# Side-chain replacements in a minibinder against a TetR family protein

The target was a bacterial regulatory protein of the TetR family, from Actinomycetes.

Target sequence: MNEHAEGSSTRRKLLDAARSEFAENGIAGGRVNRIAERAGVNKERIYGYFGSKEKLFDAVIMEALTELGQAHPLTQETDLDEYIGAVFDFHRARPDLLRLLMWESLHYRKEDLPSDEARSQVYLDKVQSLAQLIGREADARTAISLFSLIGIAAWPSTVPQLLTMVTGGTEPAVDEATLRASIIELGKRAIGA

Starting binder sequence: MTDEEFLRSQRFVDFLKRRYEQVDDEDEKEFILMQLAYARGEDTGLLEEDMINYYKLNPNSKR

Backbone model:
């Protein structure tokens, strides 16, 4: 039998439980005891696998980013309209990654953000892919374009109450299809495509 | 040195005391106190693997 499969299963249970706990309560409000209870393991396993609550939170974000990237890869052959739409759809269906990113932003001051080479590489790879897709250098301008593109696609799901208020007086009323099409168009403009 | 000998050593105890002052999380502070109890010879039920990994995953600062 593969002993790594058991350890991998326990680690996955902890990540799943932590994702729910942190999305609801943030890093400071998240409780290791509650995570362990949900995962059906002793709480010391969290410290043995991850080292701290903050490191567990970092692992949760990394897993959520990996999930999005695997479901909707950005490559040099990607149809940009389809990519923006897919990222929009992903966040509309599951806003928990956005909630985790907001909690991270509220928890850490800019200078205190944890260093994470694996996470940084995910973003660097996406910048490289976008650069190839649009025929530009993988430089600061392309990195800012990617950041802005993702921001536009995510914004309706990040602050849905604001979306409701801004669009609530329009004629005709804004439906989901119109919103999606508008987001795709705005995202393309953000990168000059 | 065996893992059990290390987990009862002054080096591990010093790590735990420094860590205790660094963390704000009450759940982690409780775990640190249990490890200190283990180092004193108390029966805590803690797994040596978790304590060793905790040490490895939280390297000391240079200080």
């Amino acid at each position: 039998m593969n002993e790594h499969a058991e350890g991998s299963s326990t680690r996955r249970k902890l990540l799943d439980a932590a994702r729910s706990e942190f999305a609801e309560n943030g890093i400071a409000g998240g409780r290791v005891n509650r995570i362990a209870e949900r995962a059906g393991v002793n709480k010391e396993r969290i410290y043995g696998y991850f080292g701290s609550k903050e490191k567990l939170f970092d692992a949760v974000i990394m897993e959520a980013l990996t999930e999005l990237g695997q479901a909707h890869p950005l490559t040099q052959e990607t149809d940009l309209d389809e990519y923006i739409g897919a990222v929009f759809d992903f966040h509309r269906a599951r806003p928990d990654l956005l909630r985790l990113l907001m909690w991270e932003s509220l928890h850490y001051r800019k200078e205190d953000l944890p260093s994470d080479e694996a996470r940084s590489q995910v973003y660097l790879d996406k910048v490289q892919s976008l650069a190839q897709l649009i025929g530009r250098e993988a430089d600061a301008r392309t990195a800012i374009s990617l950041f802005s593109l993702i921001g536009i696609a995510a914004w309706p799901s990040t602050v849905p109450q604001l979306l409701t208020m801004v669009t609530g007086g329009t004629e005709p009323a804004v439906d989901e299809a119109t919103l999606r099409a508008s987001i795709i168009e705005l995202g393309k403009r953000a990168i000059g495509a | 040195m065996t893992d059990e000998e290390f987990l009862r050593s002054q080096r591990f105890v010093d790590f735990l005391k420094r860590r205790y002052e660094q963390v704000d999380d009450e759940d982690e502070k409780e775990f640190i106190l249990m490890q200190l109890a283990y180092a004193r010879g108390e029966d805590t039920g803690l797994l040596e693997e978790d304590m060793i990994n905790y040490y490895k995953l939280n390297p000391n600062s240079k200080r």

All structures and binding effects described here were computed, and none was measured.

## Mutant 1: Glu28→Ile + Phe31→His

This pair of replacements scored far below the starting sequence. In the binder's third helix, Glu28 had rested against target Tyr47 and hydrogen-bonded to it through the backbone, while Phe31 had lain against target Glu44 and Tyr47. The mutant could not be placed reliably on the target. Disturbed packing around Tyr47 was a plausible cause, though neither replacement could be blamed alone.

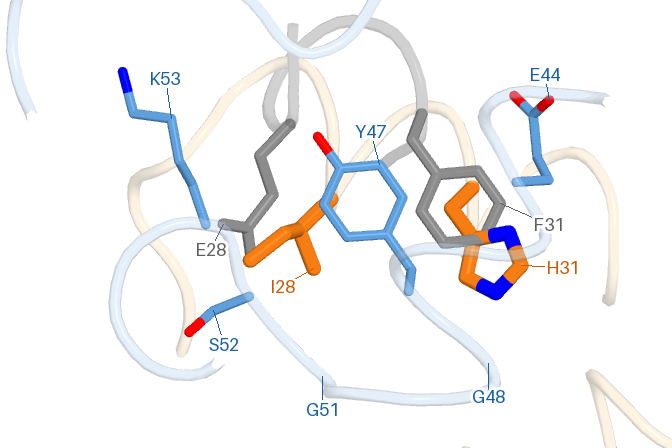
Glu28→Ile + Phe31→His near target Glu44 and Tyr47, with old side chains in gray, new ones in orange and target residues in blue. Dashes in these pictures mark polar contacts in a single prediction; the text counts only contacts that most of the models share.

## Mutant 2: Met34→Lys

With Met34→Lys, the design was more likely to bind, by the model. Methionine at this third-helix position had made no lasting contact with the target, whereas lysine formed a salt bridge with target Glu44. Pairing a long, positive side chain with that carboxylate probably explained the gain, even though binder Glu49 now sat near the like charge of target Glu3. This mutant became the parent sequence, the base for further replacements.

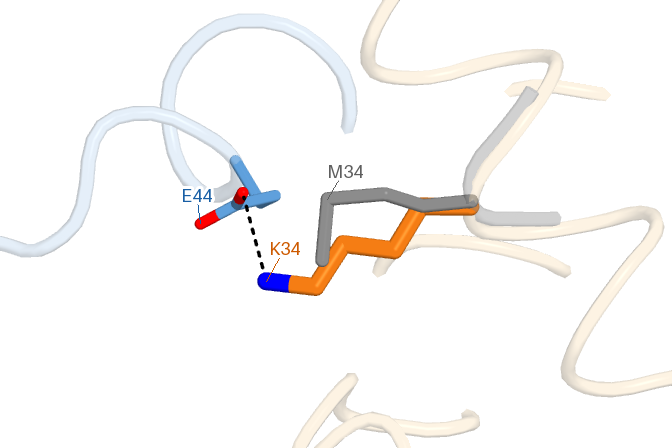
Met34→Lys beside target Glu44.

## Mutant 3: Asp27→Leu + Glu49→Tyr + Tyr54→Leu

The triple mutant fell far below the parent sequence. Binder Asp27, in the third helix, had formed a salt bridge with target Arg31 and a hydrogen bond to the backbone of target Val32. In the fourth helix, Tyr54 had leaned on target Tyr47 and Gly51, and Glu49 had been near target Glu3. No dependable complex emerged to show which change mattered.

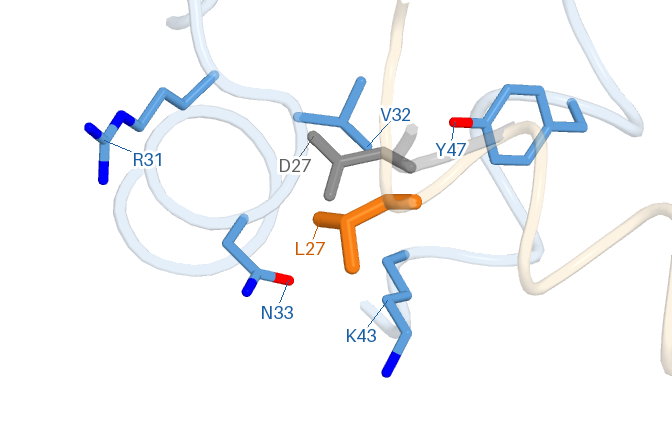
Asp27→Leu with target Arg31, Val32, Asn33, Lys43 and Tyr47.

## Mutant 4: Glu28→Met + Leu46→Phe

By the model, these replacements made binding much less likely. Binder Glu28 had contacted target Tyr47, and Leu46, in a binder loop, had touched target Glu44. Methionine removed a negative charge near target Glu54, which might have seemed helpful, but the mutant's position on the target became uncertain and no new contacts could be trusted.

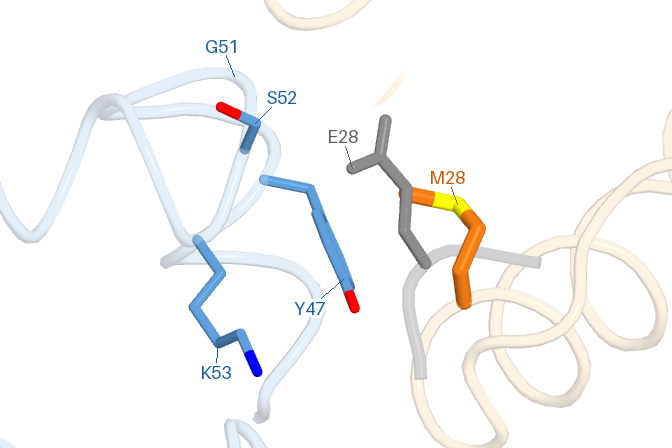
Glu28→Met among target Tyr47, Gly51, Ser52 and Lys53.

## Mutant 5: Asp27→Leu

On its own, Asp27→Leu scored about level with the parent sequence, which was retained. Leucine gave up the bonds to target Arg31 and the Val32 backbone, and instead nestled against target Val32, Asn33, Lys43 and Tyr47. Binder Asp25 and Glu30 lost their salt bridges, while Asp25 gained a hydrogen bond to target Tyr47. The new contacts apparently offset the losses. This suggested that the drop in mutant 3 had involved Glu49→Tyr, Tyr54→Leu or both.

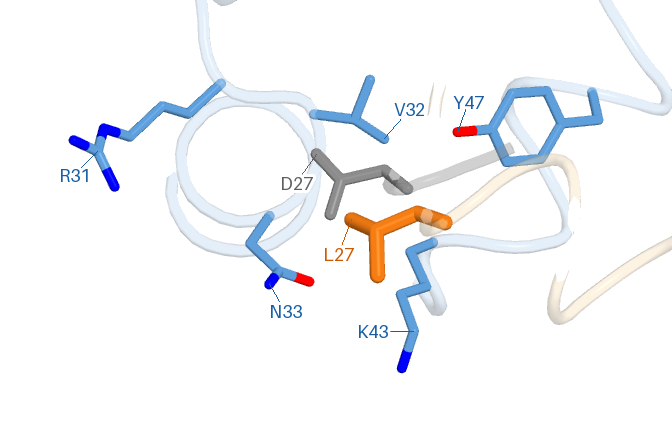
Asp27→Leu surrounded by target Arg31, Val32, Asn33, Lys43 and Tyr47.

## Mutant 6: Phe31→Leu + Leu47→Met

This mutant scored above the parent sequence and took its place. Binder Leu31 kept the packing against target Glu44 and Tyr47, so an aromatic ring seemed unnecessary there. In the binder loop, Met47 lost the contact that leucine had made with target Arg45. Elsewhere, binder Asp27 gained a hydrogen bond to the backbone of target Asn33, and binder Asp25 traded its salt bridge with target Lys53 for a hydrogen bond to target Tyr47. A better seating of the third helix may have helped, but neither replacement was tested alone.

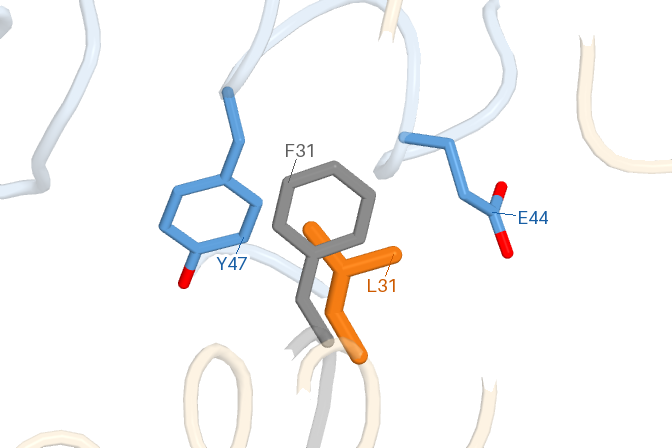
Phe31→Leu next to target Glu44 and Tyr47.

## Mutant 7: Asp27→Glu

Asp27→Glu left the design far less likely to bind, by the model. Glutamate kept the hydrogen bonds to target Val32 and Asn33, but the salt bridge with target Arg31 and the bond from the binder backbone to target Lys43 disappeared. Since the charge was unchanged, the extra methylene group probably spoiled the fit of this polar network.

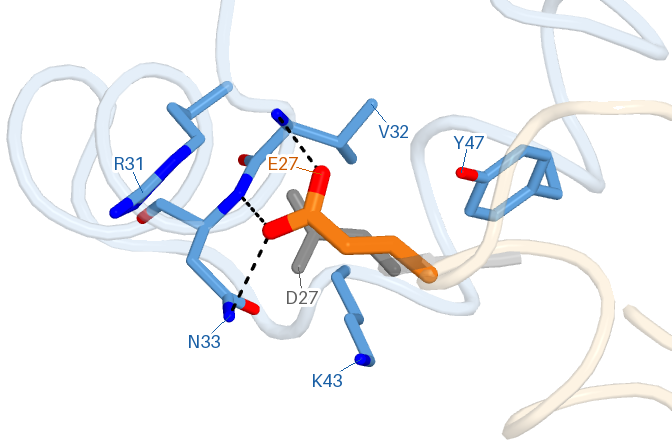
Asp27→Glu with target Arg31, Val32, Asn33 and Lys43.

## Mutant 8: Asp3→Lys + Leu57→Ala + Pro59→Ile

Together these replacements scored above the parent sequence, and all were carried forward. Binder position 3, in the first helix, made no stable target contact before or after, and loop position 59 lost only a glancing touch with target Lys55. In the fourth helix, Ala57 gave up leucine's packing on target Phe50 and Gly51 but kept its backbone hydrogen bond to Lys55.

The binder's tail also gained hydrogen bonds, from Ser61 to target Lys55 and from the Arg63 backbone to target Ser52. A smaller residue at 57, or removal of the rigid proline, may have let the tail settle against the target.

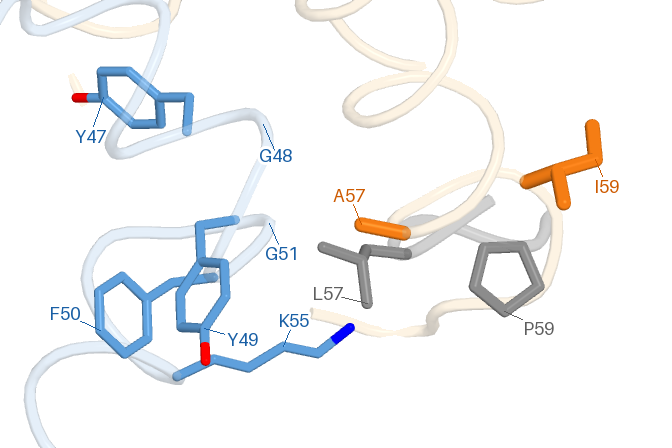
Leu57→Ala + Pro59→Ile near target Phe50, Gly51 and Lys55.

## Mutant 9: Asp50→Tyr

The model rated Asp50→Tyr much less likely to bind than the parent sequence. Aspartate, in the binder's fourth helix, had lain against target Glu44 and Arg45 and formed a salt bridge with the arginine. Tyrosine only grazed target Gly48 and Tyr49, and binder Lys34 lost its salt bridge to target Glu44. The bulky, neutral ring seemed to disrupt charge pairing across this patch.

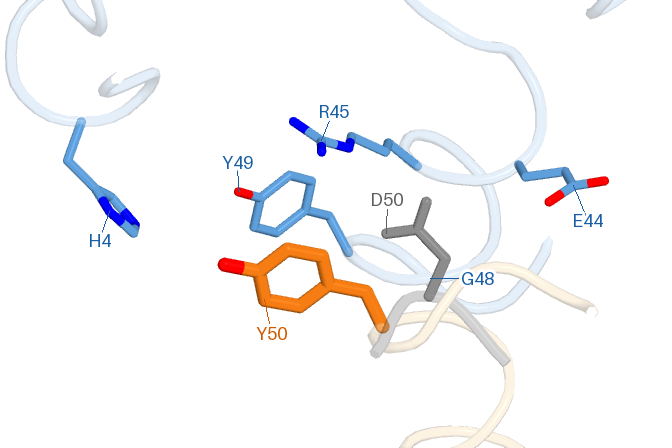
Asp50→Tyr with target Glu44, Arg45, Gly48 and Tyr49.

## Mutant 10: Arg19→Gln + Asp50→Gln + Arg63→Tyr

This combination scored far below the parent sequence. Binder Gln50 still touched target Glu44 and Arg45 but had no charge for a salt bridge. In the tail, Arg63 had paired with target Asp58 and hydrogen-bonded to target Ser52 and Tyr108, and tyrosine kept none of this. Position 19, in the second helix, lost only faint contacts, so the charges at 50 and 63 were the likelier losses to matter.

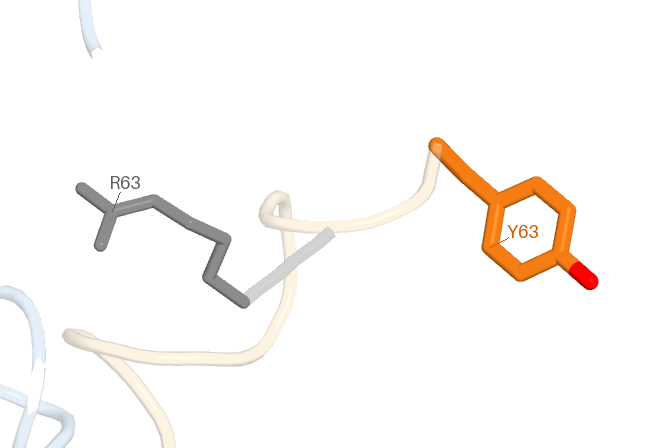
Arg63→Tyr, with the old binder laid onto the new pose and no target residue close enough to be drawn.

## Mutant 11: Ala57→Tyr

Binding became far less likely with Ala57→Tyr, by the model. Tyrosine preserved the backbone bond to target Lys55, packed against target Tyr49, Phe50 and Gly51, and hydrogen-bonded to the Tyr49 backbone. These added contacts did not explain the result, and they showed that a fuller-looking interface could still score lower.

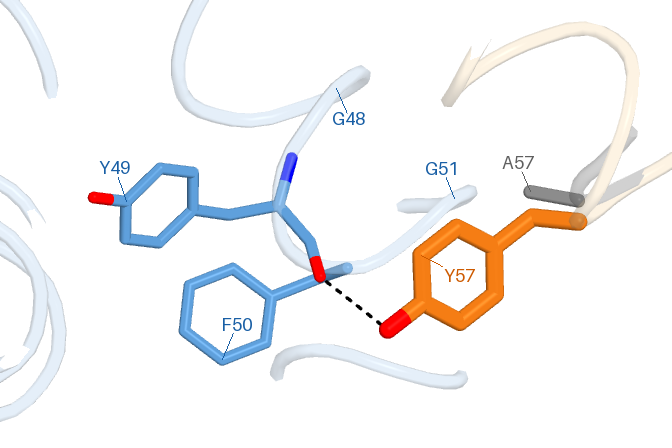
Ala57→Tyr beside target Gly48, Tyr49, Phe50 and Gly51.

## Mutant 12: Asp27→Phe

Asp27→Phe landed far below the parent sequence. The ring lay against target Asn33, Lys43 and Tyr47, but aspartate's polar bonds were gone. Binder Glu28 also lost its backbone bond to target Tyr47, and binder Glu30 its salt bridge with target Lys43. Leucine had been tolerated in an earlier parent sequence, so the ring's size or shape may have mattered more than its nonpolar character.

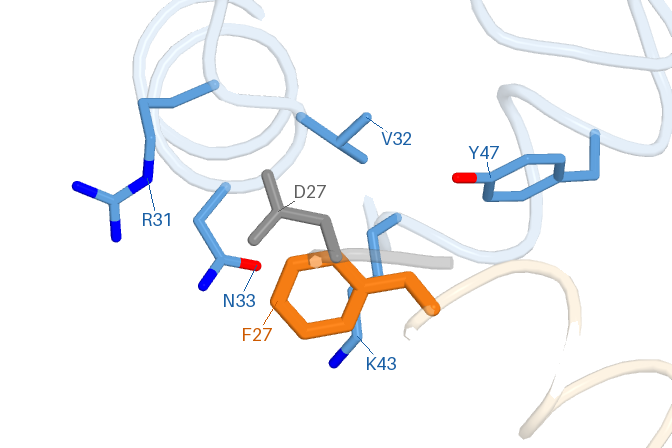
Asp27→Phe among target Arg31, Asn33, Lys43 and Tyr47.

## Mutant 13: Glu30→Lys + Asn53→Asp

The double mutant was much less likely to bind, by the model. Reversing the charge at binder position 30, in the third helix, removed the salt bridge with target Lys43 and put lysine near the positive target Arg31. Binder Asp27 also lost its backbone bond to Lys43. In the fourth helix, Asp53 rested on target Gly48 just as asparagine had, which made the reversal the more probable cause.

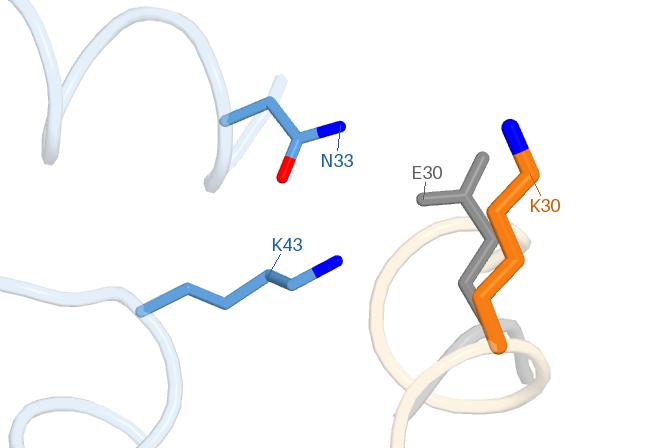
Glu30→Lys near target Asn33 and Lys43.

## Mutant 14: Asn53→His + Arg63→Leu

These replacements scored below the parent sequence. Binder His53 maintained the contact with target Gly48, but Leu63 lost arginine's links to target Ser52, Asp58 and Tyr108, and binder Ser61 no longer bonded to target Lys55. A nonpolar side chain could supply neither charge nor hydrogen bonds, and the loosened tail probably accounted for the decline.

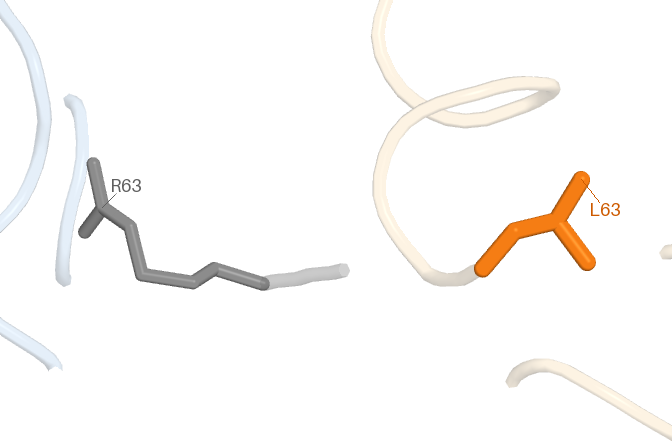
Arg63→Leu, with the old binder superimposed on the new pose and no target residue near enough to show.

## Mutant 15: Asp27→Ile + Glu28→Thr

Replacing these neighbors put the design far below the parent sequence. They had tied the binder's third helix to target Arg31, Val32, Asn33, Lys43 and Tyr47. Both new residues were uncharged and β-branched, a shape that can sit poorly in helices, but the predicted complex was too uncertain to confirm a cause.

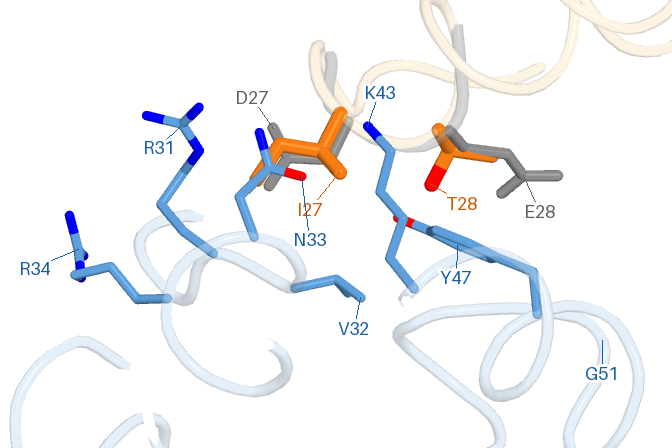
Asp27→Ile + Glu28→Thr, with the mutant laid onto the earlier design's pose near target Arg31, Asn33, Lys43 and Tyr47.

## Mutant 16: Ala57→Asp

By the model, Ala57→Asp was far less likely to bind. Aspartate retained the backbone bond to target Lys55 and added a contact with target Gly51, so the contacts gave no clear explanation. One possibility was the cost of drawing a carboxylate out of water without giving it a salt bridge.

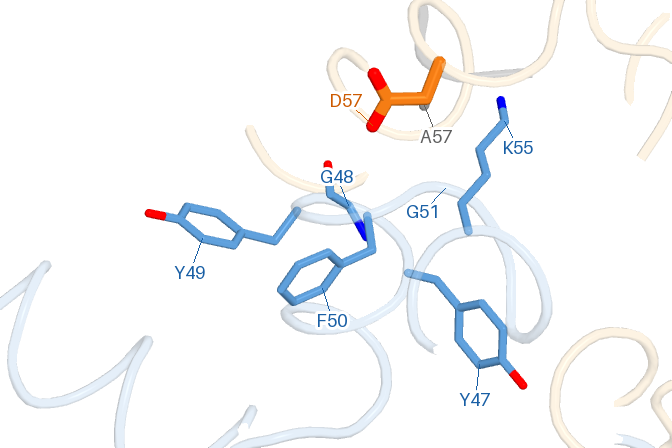
Ala57→Asp with target Phe50, Gly51 and Lys55.

## Mutant 17: Glu28→Lys + Asp50→Glu + Arg63→Tyr

This set scored far below the parent sequence and yielded no trustworthy binding arrangement. It altered separate parts of the interface at once: binder Glu28 at target Tyr47, binder Asp50 at target Arg45, and binder Arg63 at target Asp58. Whether glutamate alone could have served at position 50 remained unknown.

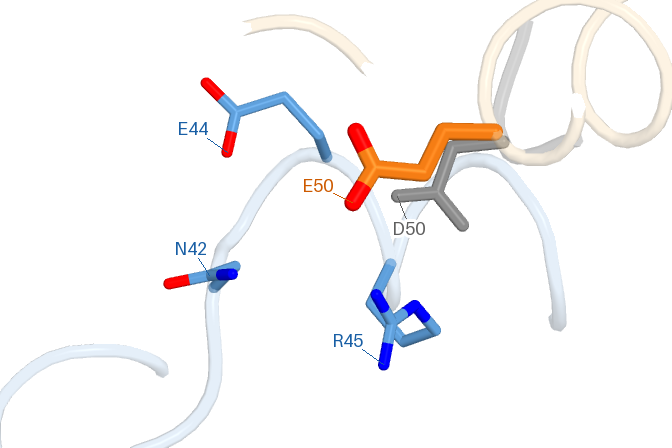
Asp50→Glu, with the mutant placed on the earlier design's pose beside target Asn42, Glu44 and Arg45.

## Mutant 18: Asp27→Asn

Asp27→Asn made binding much less likely, by the model. Asparagine hydrogen-bonded to target Lys43 and touched Lys43 and Tyr47, but it abandoned target Arg31, Val32 and Asn33. Although close to aspartate in size, the neutral amide apparently could neither hold that polar network nor compensate with leucine's nonpolar packing.

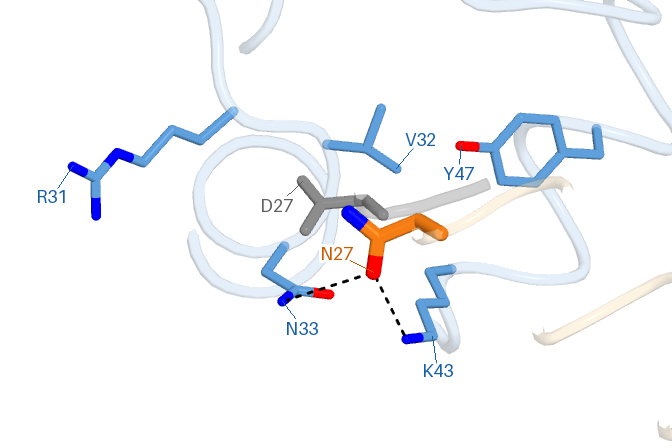
Asp27→Asn with target Arg31, Val32, Asn33, Lys43 and Tyr47.

## The final design

The best design was mutant 8, which carried Asp3→Lys + Phe31→Leu + Met34→Lys + Leu47→Met + Leu57→Ala + Pro59→Ile relative to the start. It scored far above the starting sequence, and its interface was predicted with confidence.

Final binder sequence: MTKEEFLRSQRFVDFLKRRYEQVDDEDEKELILKQLAYARGEDTGLMEEDMINYYKANINSKR

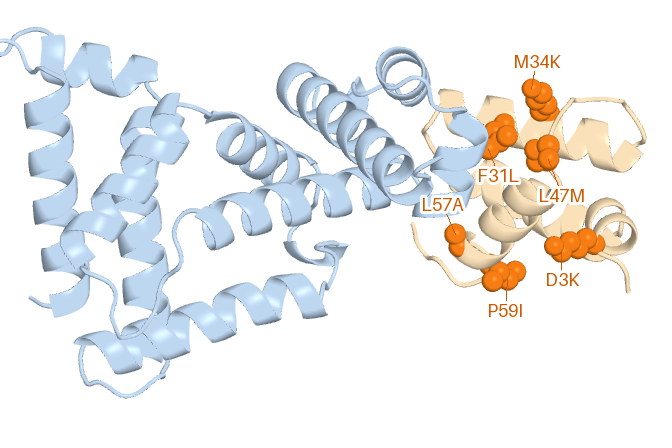
The whole final complex, with the target in pale blue, the binder in pale orange and side chains that differ from the start as orange spheres.

## What this target wants from a binder

The predictions favored charges matched to the target's surface. The clearest cases were binder Lys34 opposite target Glu44, binder Asp50 opposite target Arg45, and binder Asp27 at target Arg31, Val32 and Asn33. Leucine was an even trade at 27 in an earlier parent sequence. Combined replacements also supported, less directly, an acidic residue at 30 for target Lys43 and arginine at 63 for target Asp58 and Tyr108.

Around target Tyr47, the favored design packed binder Glu28, Leu31 and Tyr54. Every mutant that replaced Glu28 lost a reliable placement, though each carried other changes too. At binder position 57, which bonded to target Lys55 through its backbone, a small alanine sufficed.

The predictions disfavored glutamate, asparagine or phenylalanine at binder position 27, tyrosine at 50, tyrosine or aspartate at 57, and probably a positive charge at 30 or an uncharged residue at 63. Overall, they favored keeping well-placed salt bridges and hydrogen bonds over adding bulk for extra contact.